Researcher: The target is the globin domain of a bacterial protein: MTPHDIHLIRHSFNLVQPHAADTAQQFYENLFAADPGLRELFRTDIRHQGERLMTMLAAAIRVLDDPYTLHAALRLLGRRHAGYGVHTEHYATVGGALIKTLRDGLGDAFTAEVHDAWVAMYGVVSRTMIEAAREGAVA

The starting design is a 66-residue minibinder: MTEEELKKEIKEFFDKVKEEYRKEFGDDAIEEFERDFDEFYKVYFEHGRGSSPENFVLLFYLTYLN

The predicted pose of the binder on its target:
Amino acid sequence: MTPHDIHLIRHSFNLVQPHAADTAQQFYENLFAADPGLRELFRTDIRHQGERLMTMLAAAIRVLDDPYTLHAALRLLGRRHAGYGVHTEHYATVGGALIKTLRDGLGDAFTAEVHDAWVAMYGVVSRTMIEAAREGAVA
Amino acid sequence: MTEEELKKEIKEFFDKVKEEYRKEFGDDAIEEFERDFDEFYKVYFEHGRGSSPENFVLLFYLTYLN
Repeated sequence: MTPHDIHLIRHSFNLVQPHAADTAQQFYENLFAADPGLRELFRTDIRHQGERLMTMLAAAIRVLDDPYTLHAALRLLGRRHAGYGVHTEHYATVGGALIKTLRDGLGDAFTAEVHDAWVAMYGVVSRTMIEAAREGAVA
Repeated sequence: MTEEELKKEIKEFFDKVKEEYRKEFGDDAIEEFERDFDEFYKVYFEHGRGSSPENFVLLFYLTYLN
């Protein structure tokens, strides 16, 4: 993930933040449309979960240029999600839902460069979380 | 900012989020919360002093809530 990718991610995320609640709702609708069984993994109210998701994403995006802090946070997140019953294949479904949500919400602002930047970021996120989940299951 | 000043600020922010966590999840949840923060805390001083104390602690707290 390059500095240019980070710039694109931050700029495009700033465009969706005024609509954060709608964005989170759309993400969960896309996620559950892709895999209805994932509903069973959420124990809290979806509205509260959406607020936490958007706040967490904002915080993670703020530290994209601090790879050691980002890596530590993603490892913790991956271990916790494995405890919730999240499996490796769920990350692909989440990635698809995230990209669809951004495409629909950004419209013409969702350029090929913006798409590729988000895919690169999600690749780092998912690989890090999956690796941490496997380490915790073996330990 | 000195290492001692950074430690003091991180502790101040951590104590705040710890009390919020205690309110939501109870006293029994605090031991694991603190233990996981100790591992996260080492990263700040060993590698990743690129973030402010507040942003570092906030990222941990938000990560832990999700």

How does it sit?

Modeller: All structures and binding effects here are predictions from models, not measurements. The binder's third helix lays Phe56, Leu59, Phe60, Leu62, Thr63 and Tyr64 across a largely nonpolar target surface including Met56, Ala59, Ala73, Leu76 and Leu77. Its second helix runs along target Tyr68, Ala72 and Leu76, while binder Ser51, in the connecting loop, hydrogen-bonds to target Asp66.

Researcher: The first trial mutates the binder with Thr63Tyr + Asn66Arg. Thr63 rests on target Met56, Ala73, Leu76 and Leu77. The terminal Asn66 touches target Arg52 and forms a backbone hydrogen bond with target Tyr84.

Modeller: This is predicted to bind far worse, with no reliable bound arrangement. Tyrosine may overfill the threonine's space, or arginine may be repelled by the target's arginines.

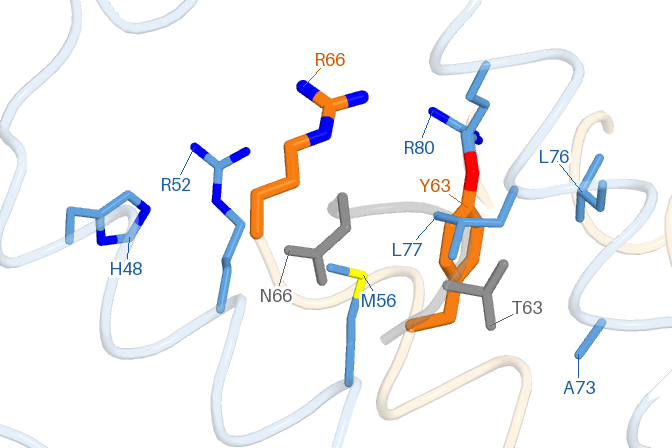
Thr63Tyr + Asn66Arg near target Arg52, Met56, Leu76 and Leu77, with old side chains gray, new ones orange and target residues blue. Dashes in these pictures mark polar contacts in a single prediction; the text counts only contacts that most of the models share.

Researcher: What about Tyr64Met? This third-helix tyrosine lies against target Leu76 and Arg80, and its backbone bonds to Arg80.

Modeller: It is predicted to stabilize the complex and becomes the current lead. Methionine keeps the Leu76 contact and the backbone bond. Binder Thr63 gains its own backbone bond to target Arg80, though it loses target Met56 and Ala73. A flexible side chain perhaps lets the helix end settle more comfortably.

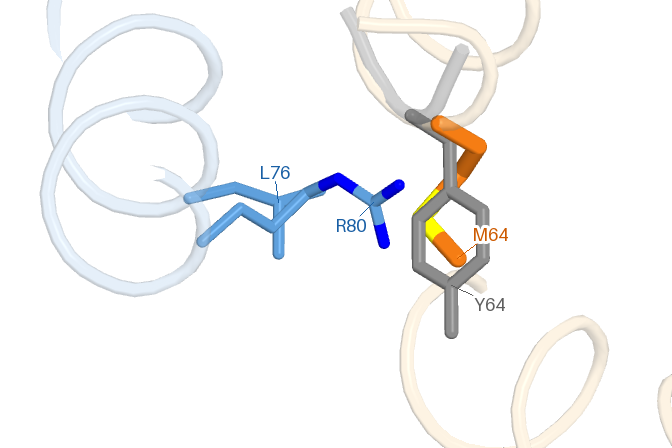
Tyr64Met beside target Leu76 and Arg80.

Researcher: Next is Asp36Glu + Leu58Met. Asp36, on the second helix, only grazes target Leu76, and Leu58 has no lasting target contact.

Modeller: The pair is superior by the score, so both are carried forward. Glu36 lies against target Leu76 and forms a salt bridge with target Arg79, while Met58 stays off the interface. Glutamate's extra reach is the likely benefit, though it is not tested alone.

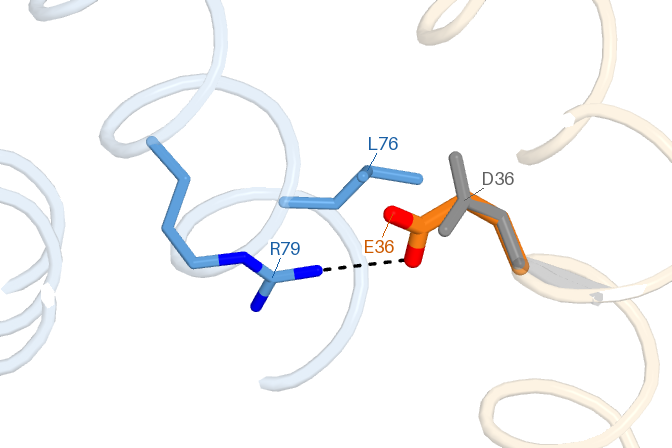
Asp36Glu with target Leu76 and Arg79.

Researcher: And Glu24Lys + Phe40Tyr? Glu24, on the first helix, forms a salt bridge with target Arg52. Phe40, on the second, covers target Ala72 and Ala73.

Modeller: Predicted binding is about the same, and the current lead stays. Lys24 gives up the bridge, and Tyr40 covers the same alanines. The bridge may be worth little, unless the two effects cancel.

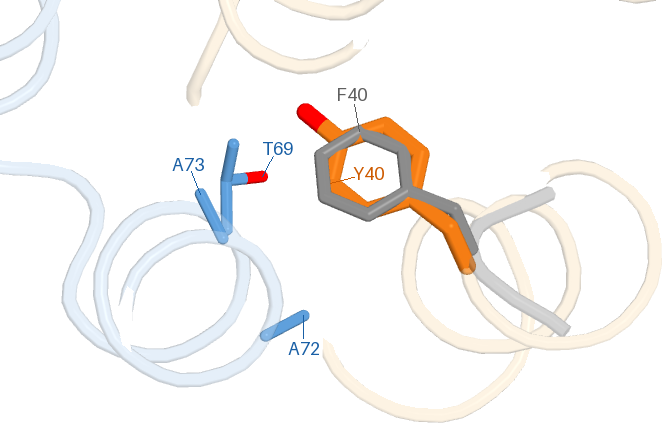
Phe40Tyr by target Thr69, Ala72 and Ala73.

Researcher: Take Phe13Tyr + His47Asn. Phe13 makes no regular contact with the target, while His47, late in the second helix, leans on target Tyr68.

Modeller: The score is essentially level, so neither is kept. Tyr13 remains off the interface, Asn47 still meets Tyr68, and binder Phe40 picks up target Thr69. Touching Tyr68 apparently does not require a ring.

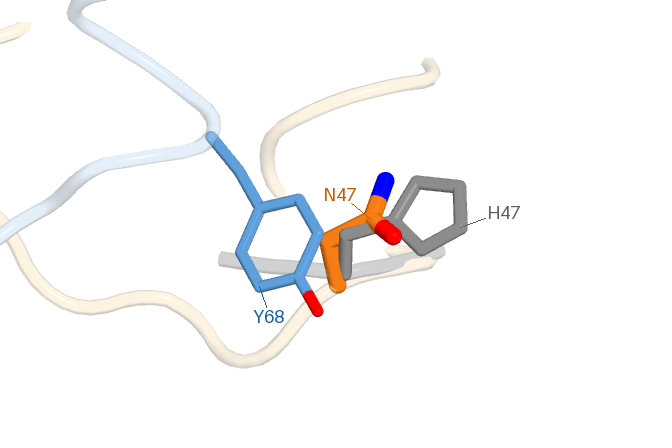
His47Asn next to target Tyr68.

Researcher: How does Asn55Val + Leu59Trp fare? In the third helix, Asn55 touches target Arg62, and Leu59 nestles among target Met56, Ala59, Ala60 and Ala73.

Modeller: It is predicted to destabilize the complex severely, and no trustworthy pose emerges. Tryptophan is plausibly too big for that alanine-lined hollow, although losing the polar asparagine beside an arginine could contribute.

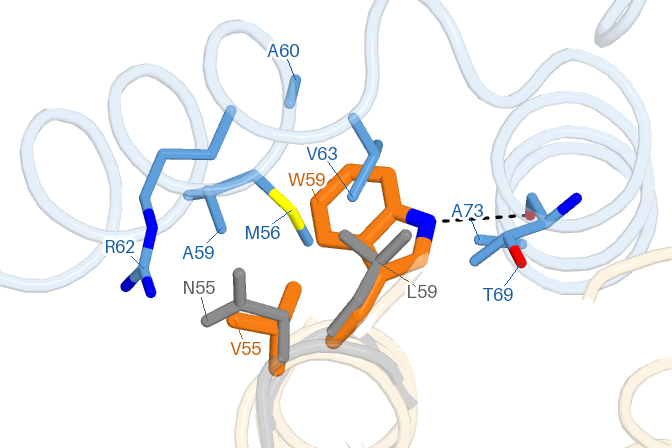
Asn55Val + Leu59Trp among target Met56, Ala59, Ala60, Arg62 and Ala73.

Researcher: Then Glu32Gly + Glu36Tyr, both in the second helix. Glu32 brushes target Arg80, and Glu36 holds target Leu76 and Arg79.

Modeller: That is far inferior by the score, without a dependable placement to inspect. It removes two negative charges facing arginines, and glycine tends to loosen a helix. Either could account for the drop.

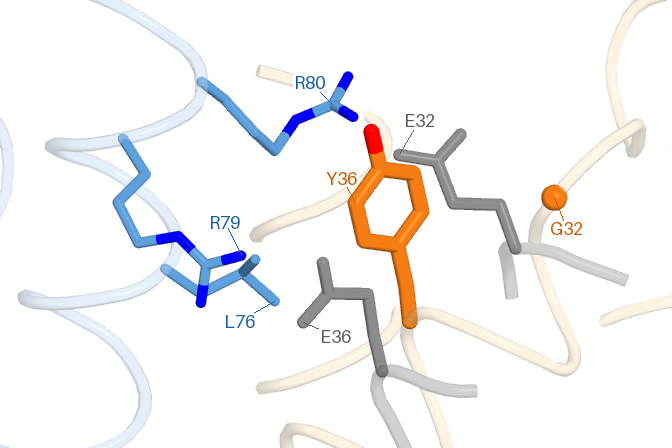
Glu32Gly + Glu36Tyr near target Leu76, Arg79 and Arg80.

Researcher: Consider Phe40Tyr + His47Phe + Thr63Trp. Phe40 covers target Ala72 and Ala73, and His47 meets target Tyr68. Thr63 sits on target Leu76 and Leu77, with its backbone bonded to target Arg80.

Modeller: The design is predicted to bind much worse and finds no convincing position. Tyr40 is tolerated in an earlier trial, and Thr63Tyr appears in a similar collapse. I therefore suspect a large ring at 63, without being able to clear Phe47.

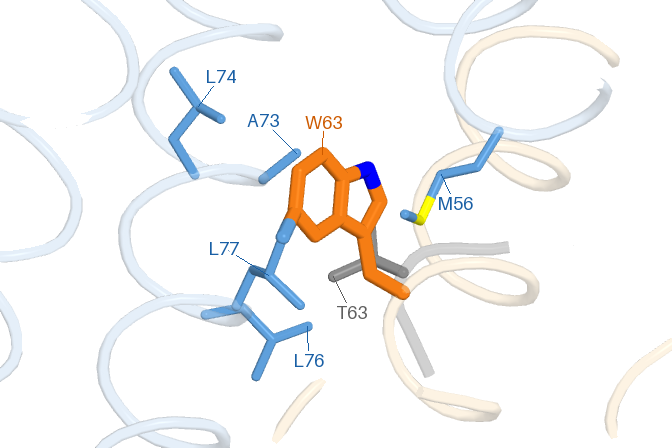
Thr63Trp amid target Met56, Ala73, Leu76 and Leu77.

Researcher: What of Met64Val + Asn66Tyr? Met64 contacts target Leu76, and the backbones of Met64 and Asn66 bond to target Arg80 and Tyr84, respectively.

Modeller: A large destabilization of the complex is predicted, leaving the binding geometry uncertain. Branched valine suits helices less than methionine does, and tyrosine may crowd the binder's terminus. The trial cannot separate these causes.

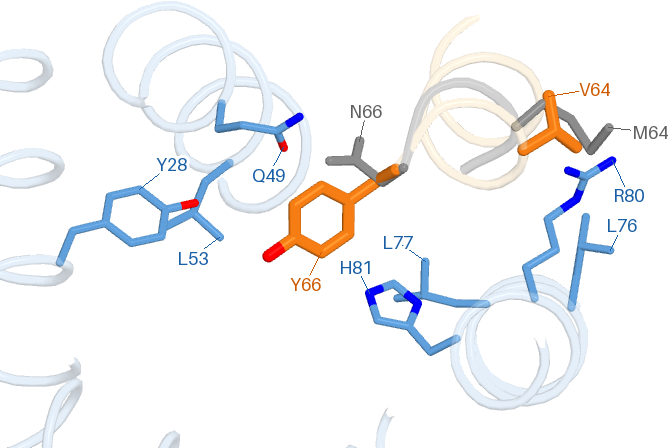
Met64Val + Asn66Tyr near target Leu76, Leu77, Arg80 and His81.

Researcher: Now Leu59Met + Asn66Ile. Leu59 occupies the hollow at target Met56, Ala59, Ala60 and Ala73, and Asn66 has its backbone bond to target Tyr84.

Modeller: This one is predicted to bind worse. Yet Met59 adds target Val63 and Thr69, Ile66 adds target Arg52, Met56 and Leu77, and binder Glu32 gains a salt bridge to target Arg80. The contacts do not explain the loss, and touching more need not mean fitting better.

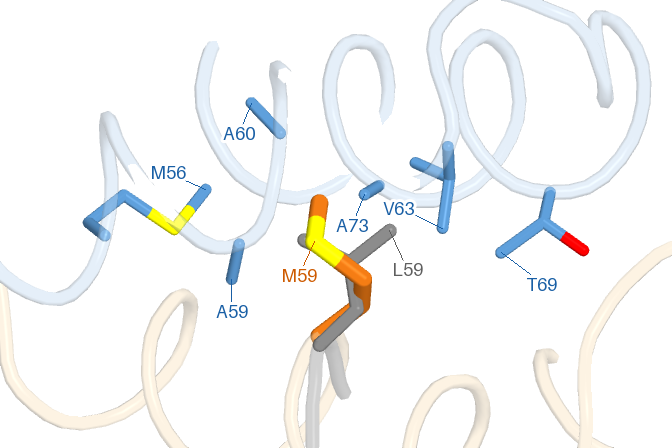
Leu59Met with target Met56, Ala59, Ala60, Val63, Thr69 and Ala73.

Researcher: How about Leu59Ala + Thr63Ile? Leu59 fills that same hollow, and Thr63 engages target Leu76, Leu77 and Arg80.

Modeller: The result is inferior by the score. The binder's new alanine touches only target Ala59. Ile63 adds target Ala59 and Ala73 but lacks the backbone bond to Arg80, and the binder's two polar links to target Arg52 disappear. An underfilled hollow and a shifted helix could both matter.

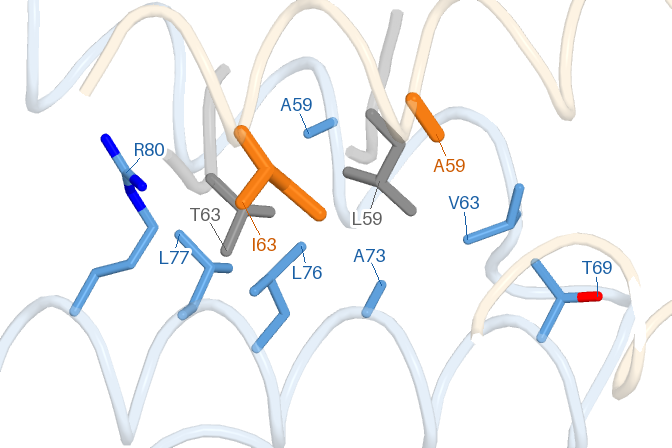
Leu59Ala + Thr63Ile by target Ala59, Ala73, Leu76, Leu77 and Arg80.

Researcher: And Phe40Trp + Phe60Leu? Phe40 lies over target Ala72 and Ala73, and Phe60, in the third helix, presses on target Leu76.

Modeller: They are predicted to destabilize the complex. Trp40 keeps both alanines, but Leu60 loses steady contact. Binder Val43, Phe56 and Met64 also let go of target Ala72, Thr69 and Leu76, respectively. Leucine may fall short, or tryptophan may wedge its neighbors away.

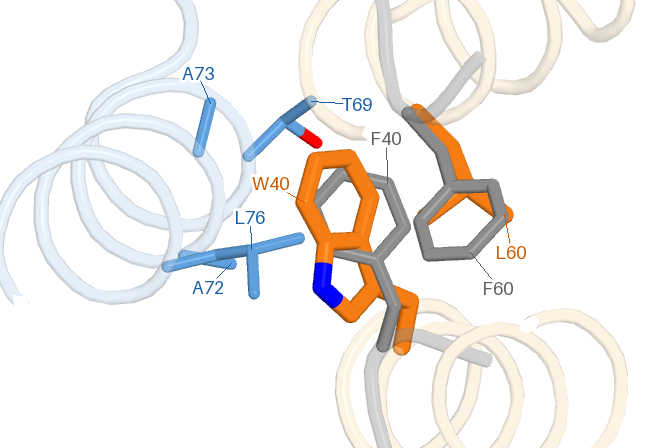
Phe40Trp + Phe60Leu with target Thr69, Ala72, Ala73 and Leu76.

Researcher: Next comes Glu9Leu + His47Asn + Leu62Ala. Glu9 is off the interface, His47 leans on target Tyr68, and Leu62, in the third helix, meets target Thr55 and Met56.

Modeller: This combination is predicted to bind better and becomes the current lead. Leu9 makes no steady target contact, while Asn47 and Ala62 keep their predecessors' partners. Binder Leu59, Thr63 and Met64 gain target Thr69, Met56 and Arg80, respectively. Alanine may let the helix sit closer, though the credit belongs to the set.

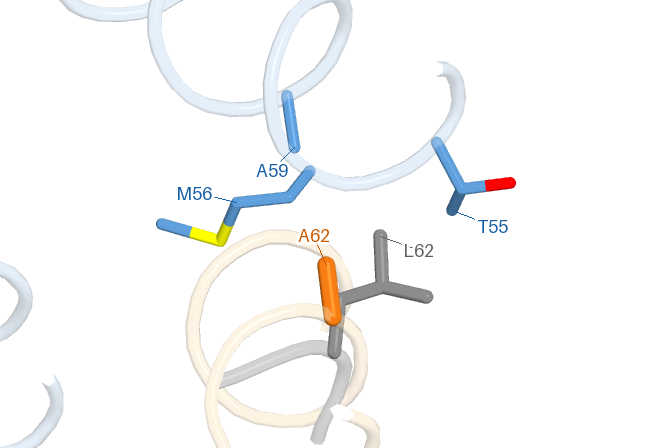
Leu62Ala against target Thr55, Met56 and Ala59.

Researcher: What happens with Phe40Val + Gly50Leu? Phe40 still covers target Ala72 and Ala73, and Gly50, in the loop, hardly reaches target Asp66.

Modeller: It is superior by the score and takes over as the current lead. Val40 merely skims target Thr69, Ala72 and Leu76, while Leu50 rests on target Asp66. Binder Tyr44 gains target Thr69, binder Ser51 gains target Val63, and binder Leu59 trades target Met56 for Leu70. The new loop contact, the room left by the ring, or both may improve the seating.

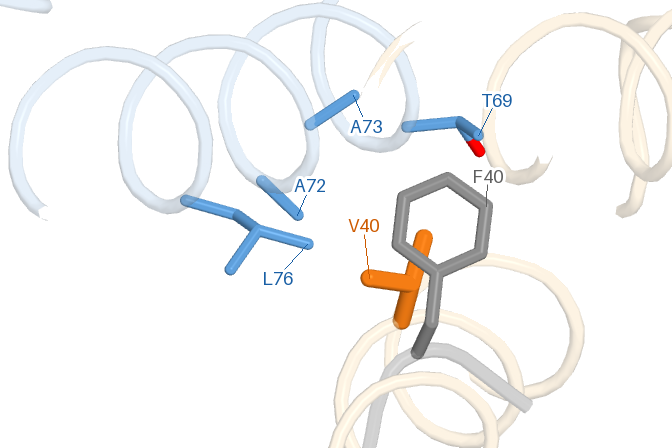
Phe40Val near target Thr69, Ala72, Ala73 and Leu76.

Researcher: Take Glu24Lys + Phe56Met. Glu24 pairs with target Arg52, and Phe56, early in the third helix, touches target Thr69.

Modeller: Predicted binding barely changes, so neither is adopted. The new methionine keeps Thr69. Lys24 drops the bridge, and binder Leu65 loses its backbone bond to target Arg52. Again the bridge looks dispensable, as does the ring at 56.

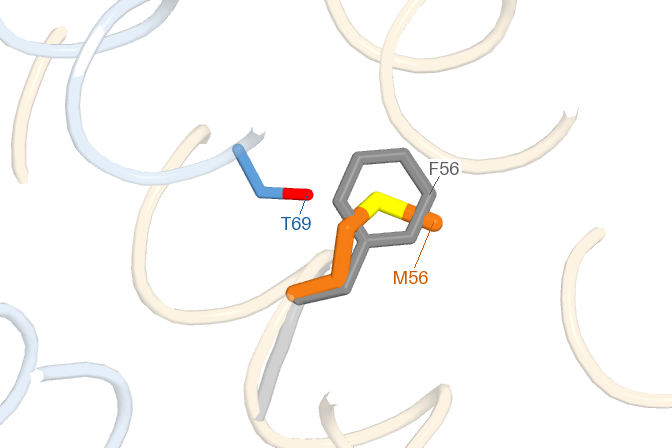
Phe56Met beside target Thr69.

Researcher: What about Val40Asn alone? The valine lightly touches target Thr69, Ala72 and Leu76.

Modeller: The mutation is predicted to bind worse. Asn40 contacts target Ala72 and hydrogen-bonds to the backbone of target Ala73, but binder Tyr44 and Ser51 lose target Thr69 and Val63. One hydrogen bond probably cannot repay the cost of putting an amide in this nonpolar patch.

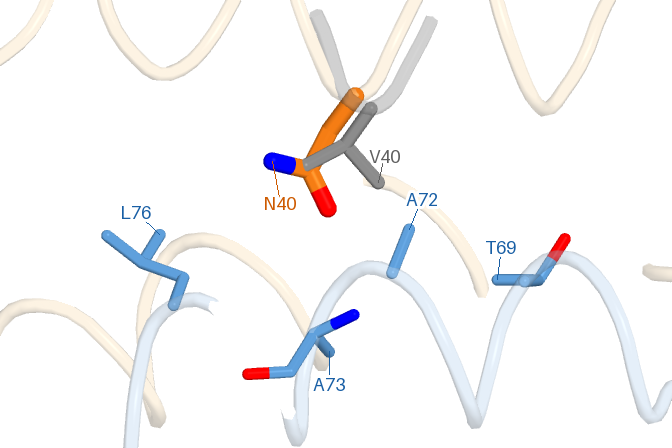
Val40Asn with target Thr69, Ala72, Ala73 and Leu76.

Researcher: And Tyr44Phe + Leu59Val? Tyr44, on the second helix, meets target Thr69. Leu59 reaches target Ala59, Ala60, Val63, Thr69, Leu70 and Ala73.

Modeller: The pair is predicted to destabilize the complex. Phe44 loses steady contact, and Val59 retains only target Ala59, Val63 and Ala73. Valine seems too short for the hollow, and the missing hydroxyl may matter too.

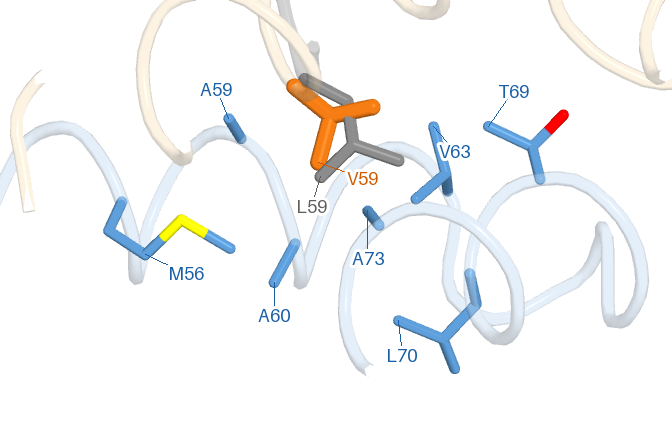
Leu59Val among target Ala59, Ala60, Val63, Thr69, Leu70 and Ala73.

Researcher: Which design is best overall?

Modeller: The one carrying Glu9Leu + Asp36Glu + Phe40Val + His47Asn + Gly50Leu + Leu58Met + Leu62Ala + Tyr64Met. It is predicted to bind far better than the start, with a confidently modelled interface. Its sequence is: MTEEELKKLIKEFFDKVKEEYRKEFGDDAIEEFEREFDEVYKVYFENGRLSSPENFVMLFYATMLN

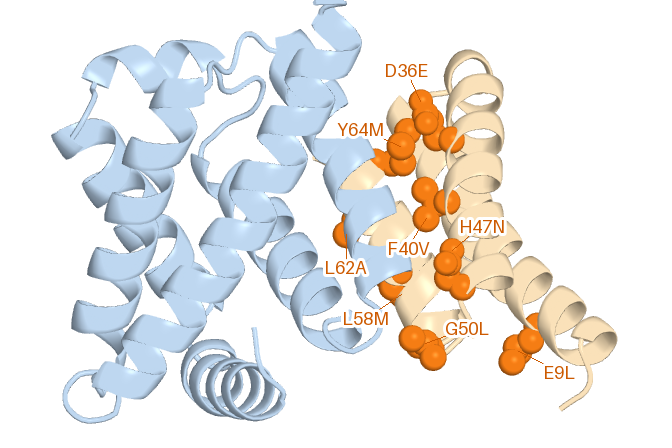
The whole final complex, with the target pale blue, the binder pale orange and side chains that differ from the start as orange spheres.

Researcher: So what does this target want from a binder?

Modeller: The predictions favor a close-fitting third helix: leucine at 59 in the alanine-lined hollow, phenylalanine at 60 and methionine at 64 on target Leu76, and compact alanine and threonine at 62 and 63. Backbone bonds fasten the binder's end to target Arg52, Arg80 and Tyr84. Around this core, they favor glutamate at 36 for target Arg79, a nonpolar residue such as valine at 40, tyrosine at 44, and Leu50 and Ser51 against target Asp66. Binder positions 24, 47 and 56 seem more forgiving.

They disfavor large rings at 59 or 63, shortening Leu59, replacing Asn66 with something bulkier, stripping the acids at 32 and 36, and asparagine at 40. Most of these preferences come from combined mutations, so they remain inferences, and only Tyr64Met and Val40Asn are judged alone.